Student: A tyrosine sits in a loop at this site on recombination protein RecR from Roseiflexus castenholzii, with acidic residues close by in sequence. How does a nanobody meet that surface?

The target sequence is: MHQPHDLQILPTPVIRLIEELSRLPGVGPKTASRLTFFLLRAPDELPRALANALIGLKQQVQLCSRCYFITQNDLCAICANPARDQRIVCVVEEPLDVVAIERTGVYRGLYHVLHGRIAPLEGMNREDIYFDELLDRVRAEPIDEVIIATNPNLEGEATAFHLQRALAPLGARVTRLARGLPTGGDLEWADPGTLGSALEGRREM

The starting nanobody is: QLQLVESGGGLVQAGGSMRLSCAASRNPVAMYPGWHRQAPGKQRELVAKIWKERTDKADSVKGRFTISRDNTKNTVYLQMNSLKVEDTAVYYCAAPQPFGKIDYWGQGTQVTVSS

Predicted complex (target, then binder):
Amino acid sequence: MHQPHDLQILPTPVIRLIEELSRLPGVGPKTASRLTFFLLRAPDELPRALANALIGLKQQVQLCSRCYFITQNDLCAICANPARDQRIVCVVEEPLDVVAIERTGVYRGLYHVLHGRIAPLEGMNREDIYFDELLDRVRAEPIDEVIIATNPNLEGEATAFHLQRALAPLGARVTRLARGLPTGGDLEWADPGTLGSALEGRREM
Amino acid sequence: QLQLVESGGGLVQAGGSMRLSCAASRNPVAMYPGWHRQAPGKQRELVAKIWKERTDKADSVKGRFTISRDNTKNTVYLQMNSLKVEDTAVYYCAAPQPFGKIDYWGQGTQVTVSS
């Protein structure tokens, strides 16, 4: 396949960067072009720093041997922190979910990162994610509670179901994140799934 | 378990063509499937790999080999044209995962190119 006519007038390095950036999620051809031309005009230090950061990302980042979060060491900064509550594990699908929960400032336990979800139509089964490693960890460590913080969608609920069934015989308390209404929203505009979950999660005052 | 089964290998004369197929037991959507080869007495080397629309190929096969996939059949293909004696090797299908626990490999299929 040949490239669009407007790309034929550009030098090869420009075309290549536009194409590579366009492969990123959320980056279309228009955004990729704007980023490319911004970098072309920027002081040389910026494109060099970006290139070095990309190389470093792929060469220097590894998975924590305990929880499979991202780190440069054997253990991630969370697992290596003795001030963390060692008896609670929050299970998430992806490393960015750890960052999101940490930003709340309210969670003091440990994590487990699955690096995926159970999604048979997408070819993702239990063996493709760090599912059994969580079970091994719960067997080997004195874990009192496992919080299942997979996303509240079809695949995340399926993953939670399989996790709950596999964890049940191991003795730890298994909990699921509650769903609630966003602050400042109107009930009238809440989607029915969200409103239903909020009603089910109602608390005594 | 993901299983990968190669087919299509055999004997071919130099200058000829051959197509290898790698059938996966399930869709390896989150994976980066590709072909590797190992000639006698040499290290296994990457031949070609595909992720979404991007393909990467070894310099030694550029212009001669094409990798493609058919997601409806869970199959990855390697079309090999203008074959050389140096292409003689066992060809392996592989499906590694980013940050993955398991790299999946097939059993391999022999390709022999005669002069």

Tutor: All structures and outcomes here are computed predictions, with nothing measured at the bench. That tyrosine is the target's Y130, and the binder's CDR3 lies against it. CDR1 meets the target's stretch from L121 to D128, while CDR2 reaches a helix carrying the target's R23. Each trial is compared with the template, meaning the best design so far.

Student: What happens with V29→N in CDR1?

Tutor: The binder's V29 only grazes the target's E122. The mutation ranks better, so N29 enters the template. The asparagine has no steady contact with RecR, and the contacts therefore don't explain the gain. A polar side chain may simply suit a position with so little to pack against.

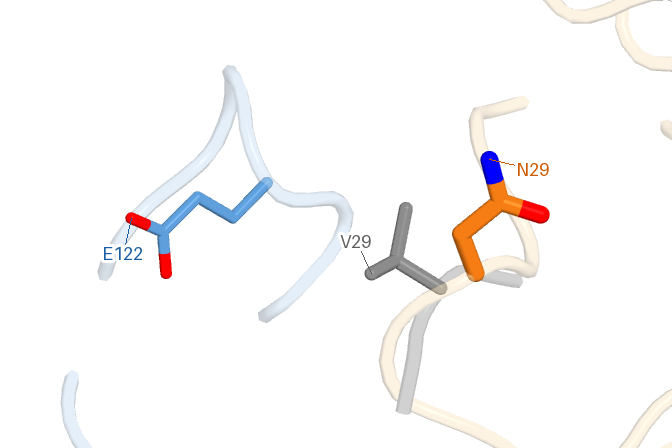
V29→N beside the target's E122, with the old side chain in gray, the new one in orange and the target in blue. Only one of the repeated predictions is pictured each time, with dashes for its possible hydrogen bonds; the text goes by what most predictions agree on, which may be fewer bonds.

Student: And N27→H, in the same loop?

Tutor: The binder's N27 hydrogen-bonds to the backbone of the target's L121 and rests against E122. With histidine the design ranks worse, and N27 stays. The variant has no reliable predicted pose, but a plausible reading is that the bulkier ring cannot place a hydrogen-bonding group where the small amide does.

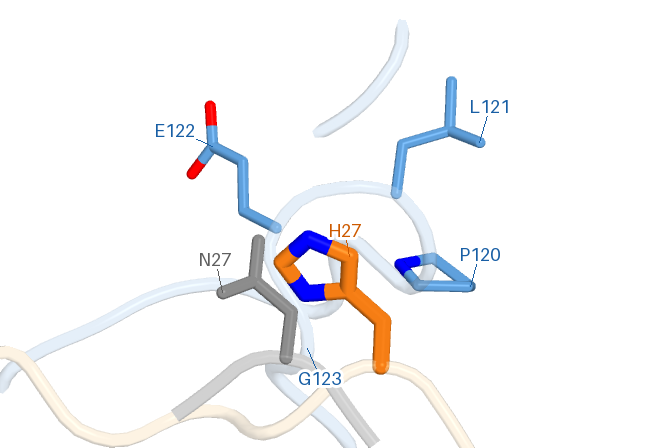
N27→H with the target's P120, L121, E122 and G123.

Student: What about its neighbour, with R26→Q?

Tutor: The binder's R26 forms salt bridges with the target's E127 and D128, plus a hydrogen bond to the backbone of G123. Glutamine ranks far worse and is dropped. Its placement is too uncertain to give new contacts. Glutamine can still donate hydrogen bonds, but it is shorter and neutral, so the acidic pair probably loses a partner that matches its charge.

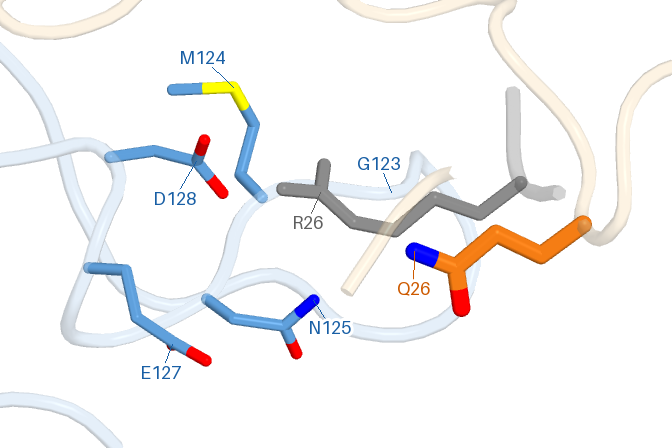
R26→Q with the target's G123, N125, E127 and D128.

Student: Over in CDR3, how does F99→I fare?

Tutor: The ring of the binder's F99 lies against the target's L63, I70 and H115, and its backbone hydrogen-bonds to Y130. This trial ranks far worse, leaving the template unchanged. No dependable pose emerges. Since isoleucine is also hydrophobic, the result suggests that this patch needs the reach or flat shape of a ring as well.

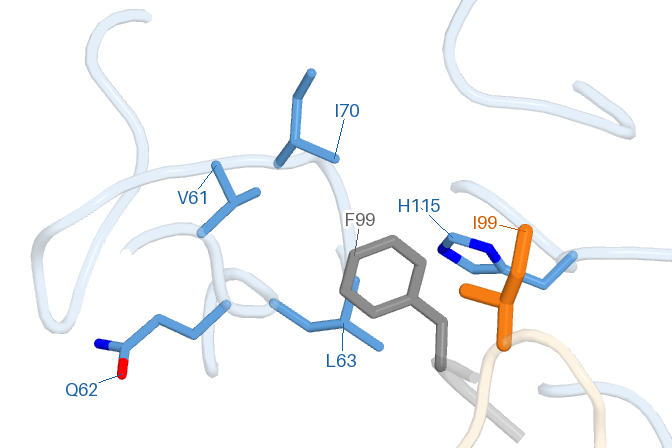
F99→I laid onto the template's pose, near the target's V61, L63, I70 and H115.

Student: What does F99→V do there?

Tutor: It replaces the same ring against the target's L63, I70 and H115. Valine also ranks far worse, so phenylalanine remains. The prediction cannot settle on an arrangement for the complex. Valine branches near the backbone like isoleucine and is smaller still, so it likely falls short of the patch.

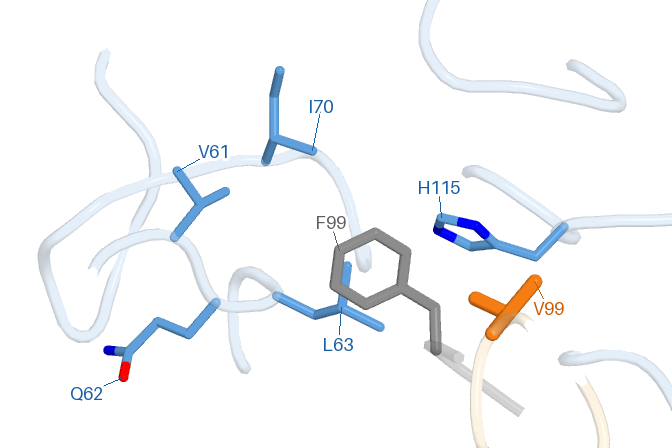
F99→V near the target's V61, L63, I70 and H115.

Student: How about K101→D, further along CDR3?

Tutor: The binder's K101 makes a salt bridge with the target's E133, leans on that residue and Y130, and hydrogen-bonds to the backbone of I129. The charge reversal ranks far worse and is not kept. There is no trustworthy pose to inspect, but a short acidic side chain would be expected to lose the salt bridge and be repelled by this acidic region.

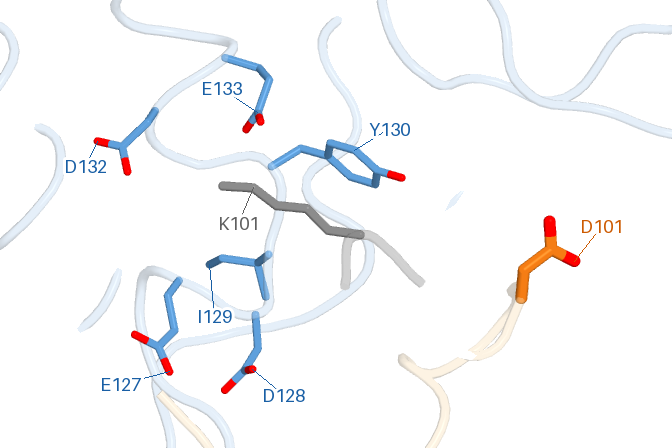
K101→D laid onto the template's pose, with the target's I129, Y130, D132 and E133.

Student: Back at position 99, what comes of F99→N?

Tutor: The template still has its phenylalanine on the target's L63, I70 and H115. Against it, asparagine ranks far worse, and F99 stays. The new contacts cannot be read with confidence. A small polar amide is presumably a poor substitute for a broad nonpolar face beside leucine and isoleucine.

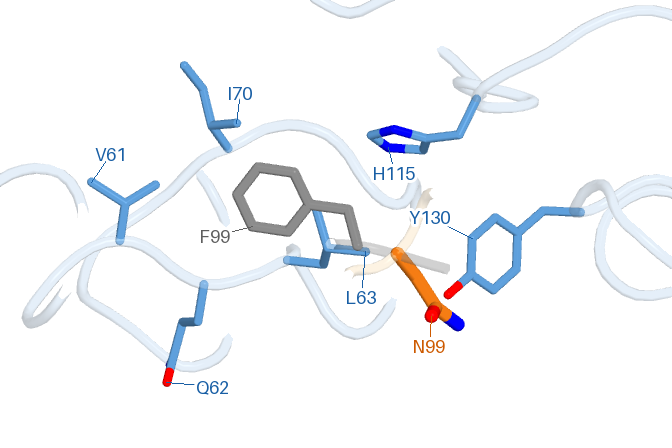
F99→N laid onto the template's pose, with the target's L63, I70, H115 and Y130.

Student: And F99→T?

Tutor: Again the mutation removes the ring that meets the target's L63, I70 and H115. It ranks worse, though by less than the other replacements, and is discarded. Threonine also yields no reliable pose, so nothing in the contacts explains the milder drop. All these substitutes are smaller than phenylalanine and nonaromatic, which may be their shared weakness.

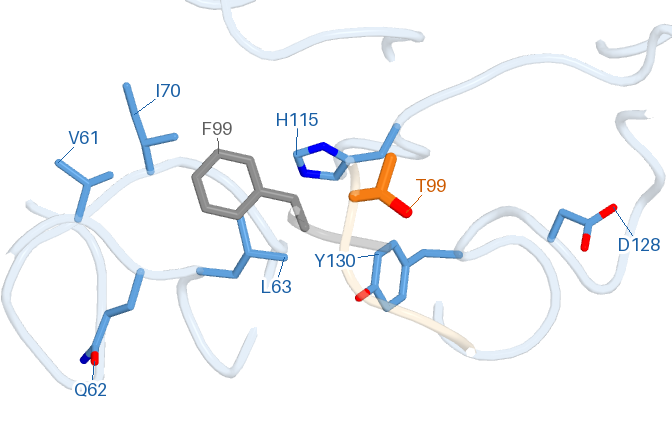
F99→T laid onto the template's pose, with the target's L63, I70, H115 and Y130.

Student: What is the result of Y104→L?

Tutor: The binder's Y104, in CDR3, hydrogen-bonds to the target's D128, an aspartate that also pairs with the binder's R26. The leucine variant ranks far worse, so the template keeps tyrosine. Where the variant sits is uncertain. Leucine's side chain cannot make that hydrogen bond, which is a likely cause, although this trial cannot separate losing the hydroxyl from losing the ring.

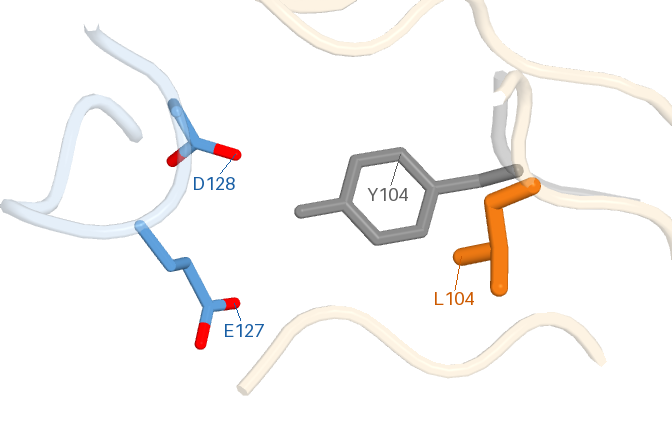
Y104→L laid onto the template's pose, beside the target's E127 and D128.

Student: How does K101→G compare with the template?

Tutor: It removes the side chain that reaches the target's I129, Y130 and E133. The result ranks far worse, and lysine is retained. No convincing pose is predicted. Glycine adds no negative charge, so repulsion alone cannot account for both results at this position. Losing lysine's own interactions fits both, and glycine may also loosen the loop.

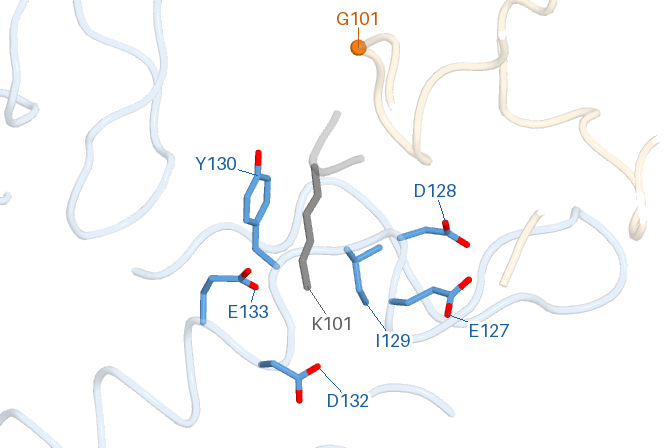
K101→G laid onto the template's pose, with the target's I129, Y130, D132 and E133.

Student: Returning to CDR1, what about N27→D?

Tutor: In the template, N27 bonds to the backbone of the target's L121 and sits against E122. Aspartate ranks worse and is left out. It only brushes the target's L121, E122 and G123, and elsewhere the binder's K101 loses its hydrogen bond to the backbone of the target's I129. Aspartate has nearly the shape of asparagine but lacks its donor group, so the likely problems are the missing bond and a negative charge near E122.

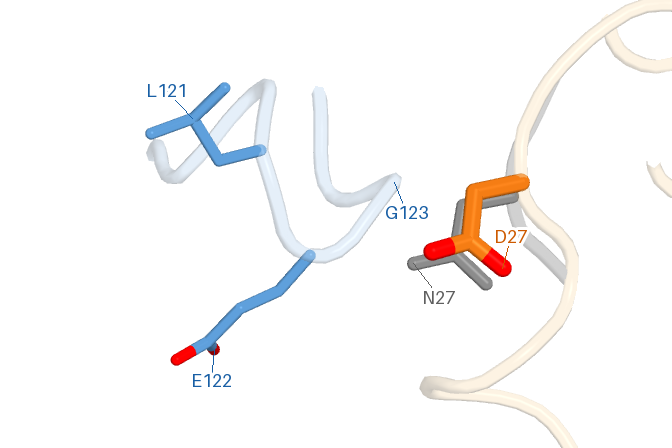
N27→D with the target's L121, E122 and G123.

Student: What happens in CDR2 with D56→I?

Tutor: The binder's D56 makes only glancing contact with the target's R23. This design ranks better and becomes the template, now carrying N29 and I56. The isoleucine finds no lasting partner on RecR, so the contacts leave the gain unexplained. An aspartate near an arginine can look useful, but this one forms no predicted salt bridge, so there may be little to lose.

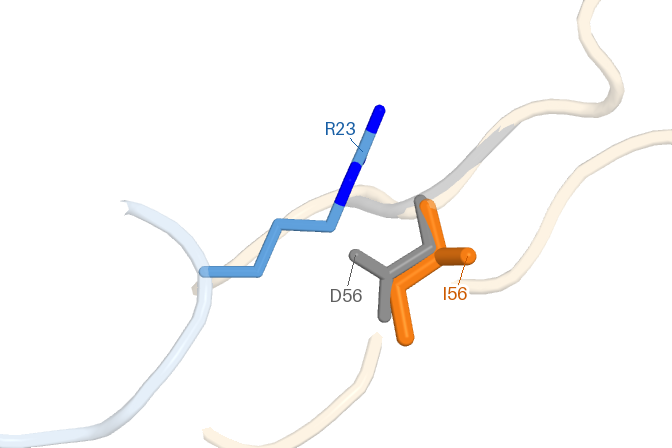
D56→I near the target's R23, with the old binder laid onto the new pose.

Student: And I102→F in CDR3?

Tutor: The binder's I102 just skims the target's E127. With phenylalanine the design ranks far better, and F102 joins the template. The ring itself still only skims E127, and the differences appear elsewhere. Relative to the preceding template, the binder's N27 gains packing against the target's G123, and the backbones of the binder's F99 and G100 gain hydrogen bonds to the target's Y130. The F99 bond also appears in earlier templates. The larger side chain may act indirectly, holding CDR3 in a shape that fits the site.

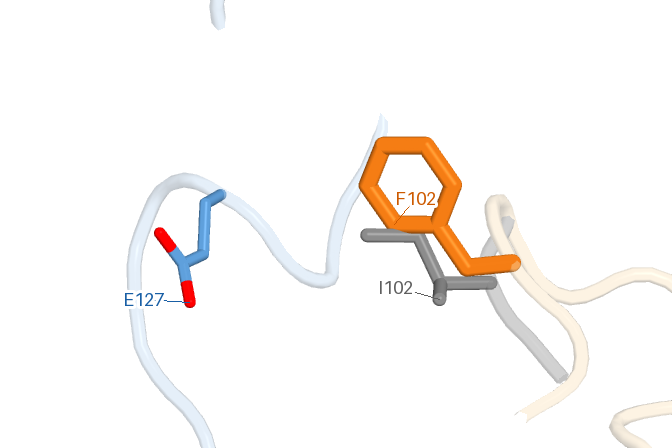
I102→F beside the target's E127.

Student: On that template, what does N27→S do?

Tutor: Here the binder's N27 hydrogen-bonds to the backbone of the target's L121 and nestles against G123. Serine ranks far worse, so asparagine stays. S27 makes only faint contact with the target's E122 and G123. The binder's Q97 gains a hydrogen bond to the backbone of the target's D128, while the binder's M31 stops packing on that aspartate. The target's R16 loses its salt bridge with the binder's D59, and is no longer close to the like-charged K62 of the binder. Serine is probably too short to reach L121, and the wider changes suggest that the binder shifts.

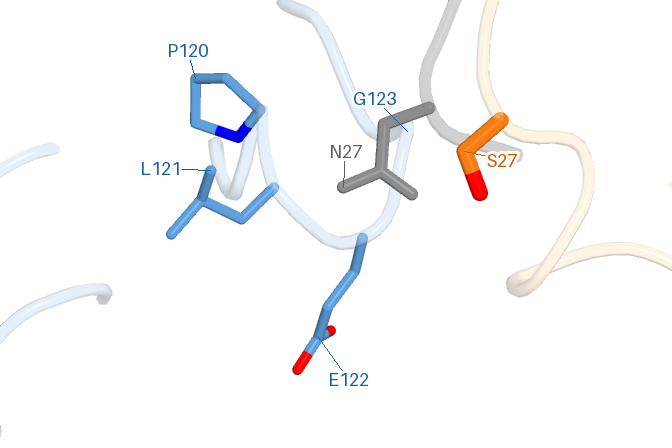
N27→S with the target's P120, L121, E122 and G123.

Student: How does R26→L turn out?

Tutor: The binder's arginine holds the target's E127 and D128 through salt bridges and bonds to the backbone of G123. Replacing it with leucine ranks far worse, and the template stands. L26 packs against G123 but makes none of those polar links. Nearby, the binder's N27 loses its packing on G123, and the binder's A30 loses both its packing and its backbone-to-backbone hydrogen bond with the target's E122. Together with the glutamine result, this suggests that a long, positive side chain anchors CDR1.

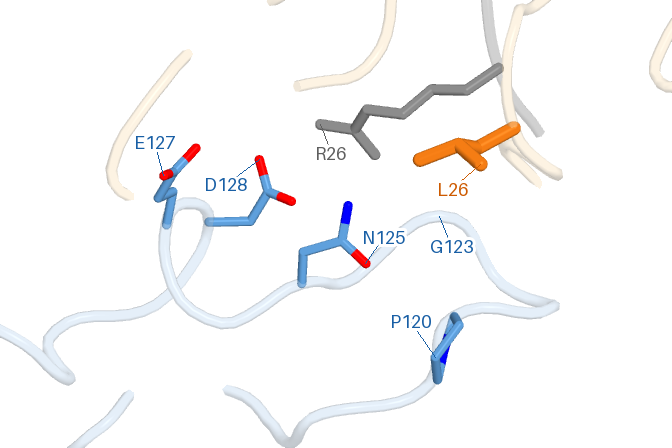
R26→L with the target's G123, N125, E127 and D128.

Student: Which design is best overall?

Tutor: It is the one carrying V29→N, D56→I and I102→F. It ranks far better than the start, and its interface is predicted with moderate confidence.

Its sequence is: QLQLVESGGGLVQAGGSMRLSCAASRNPNAMYPGWHRQAPGKQRELVAKIWKERTIKADSVKGRFTISRDNTKNTVYLQMNSLKVEDTAVYYCAAPQPFGKFDYWGQGTQVTVSS

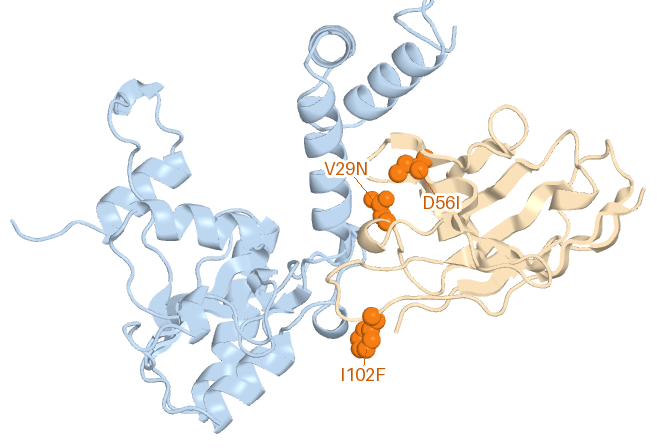
The whole final complex, with RecR in pale blue, the binder in pale orange and the side chains that differ from the start as orange spheres.

Student: So what does this target want from a binder?

Tutor: The predictions favor long, positive side chains facing its acidic residues: the binder's R26 for the target's E127 and D128, and the binder's K101 for E133. They favor well-placed hydrogen-bond donors, with the binder's N27 reaching the backbone of the target's L121 and the binder's Y104 reaching D128. They also favor phenylalanine at binder position 99, which in the best design lies on the target's V61, L63 and H115 while the CDR3 backbone bonds to Y130.

At binder positions with little direct contact, the preferred residues are asparagine at 29, isoleucine at 56 and especially phenylalanine at 102, though the reasons are less certain. For predicted binding, avoid neutral residues at 26, a missing or reversed charge at 101, smaller nonaromatic side chains at 99 or 104, and even close relatives of asparagine at 27.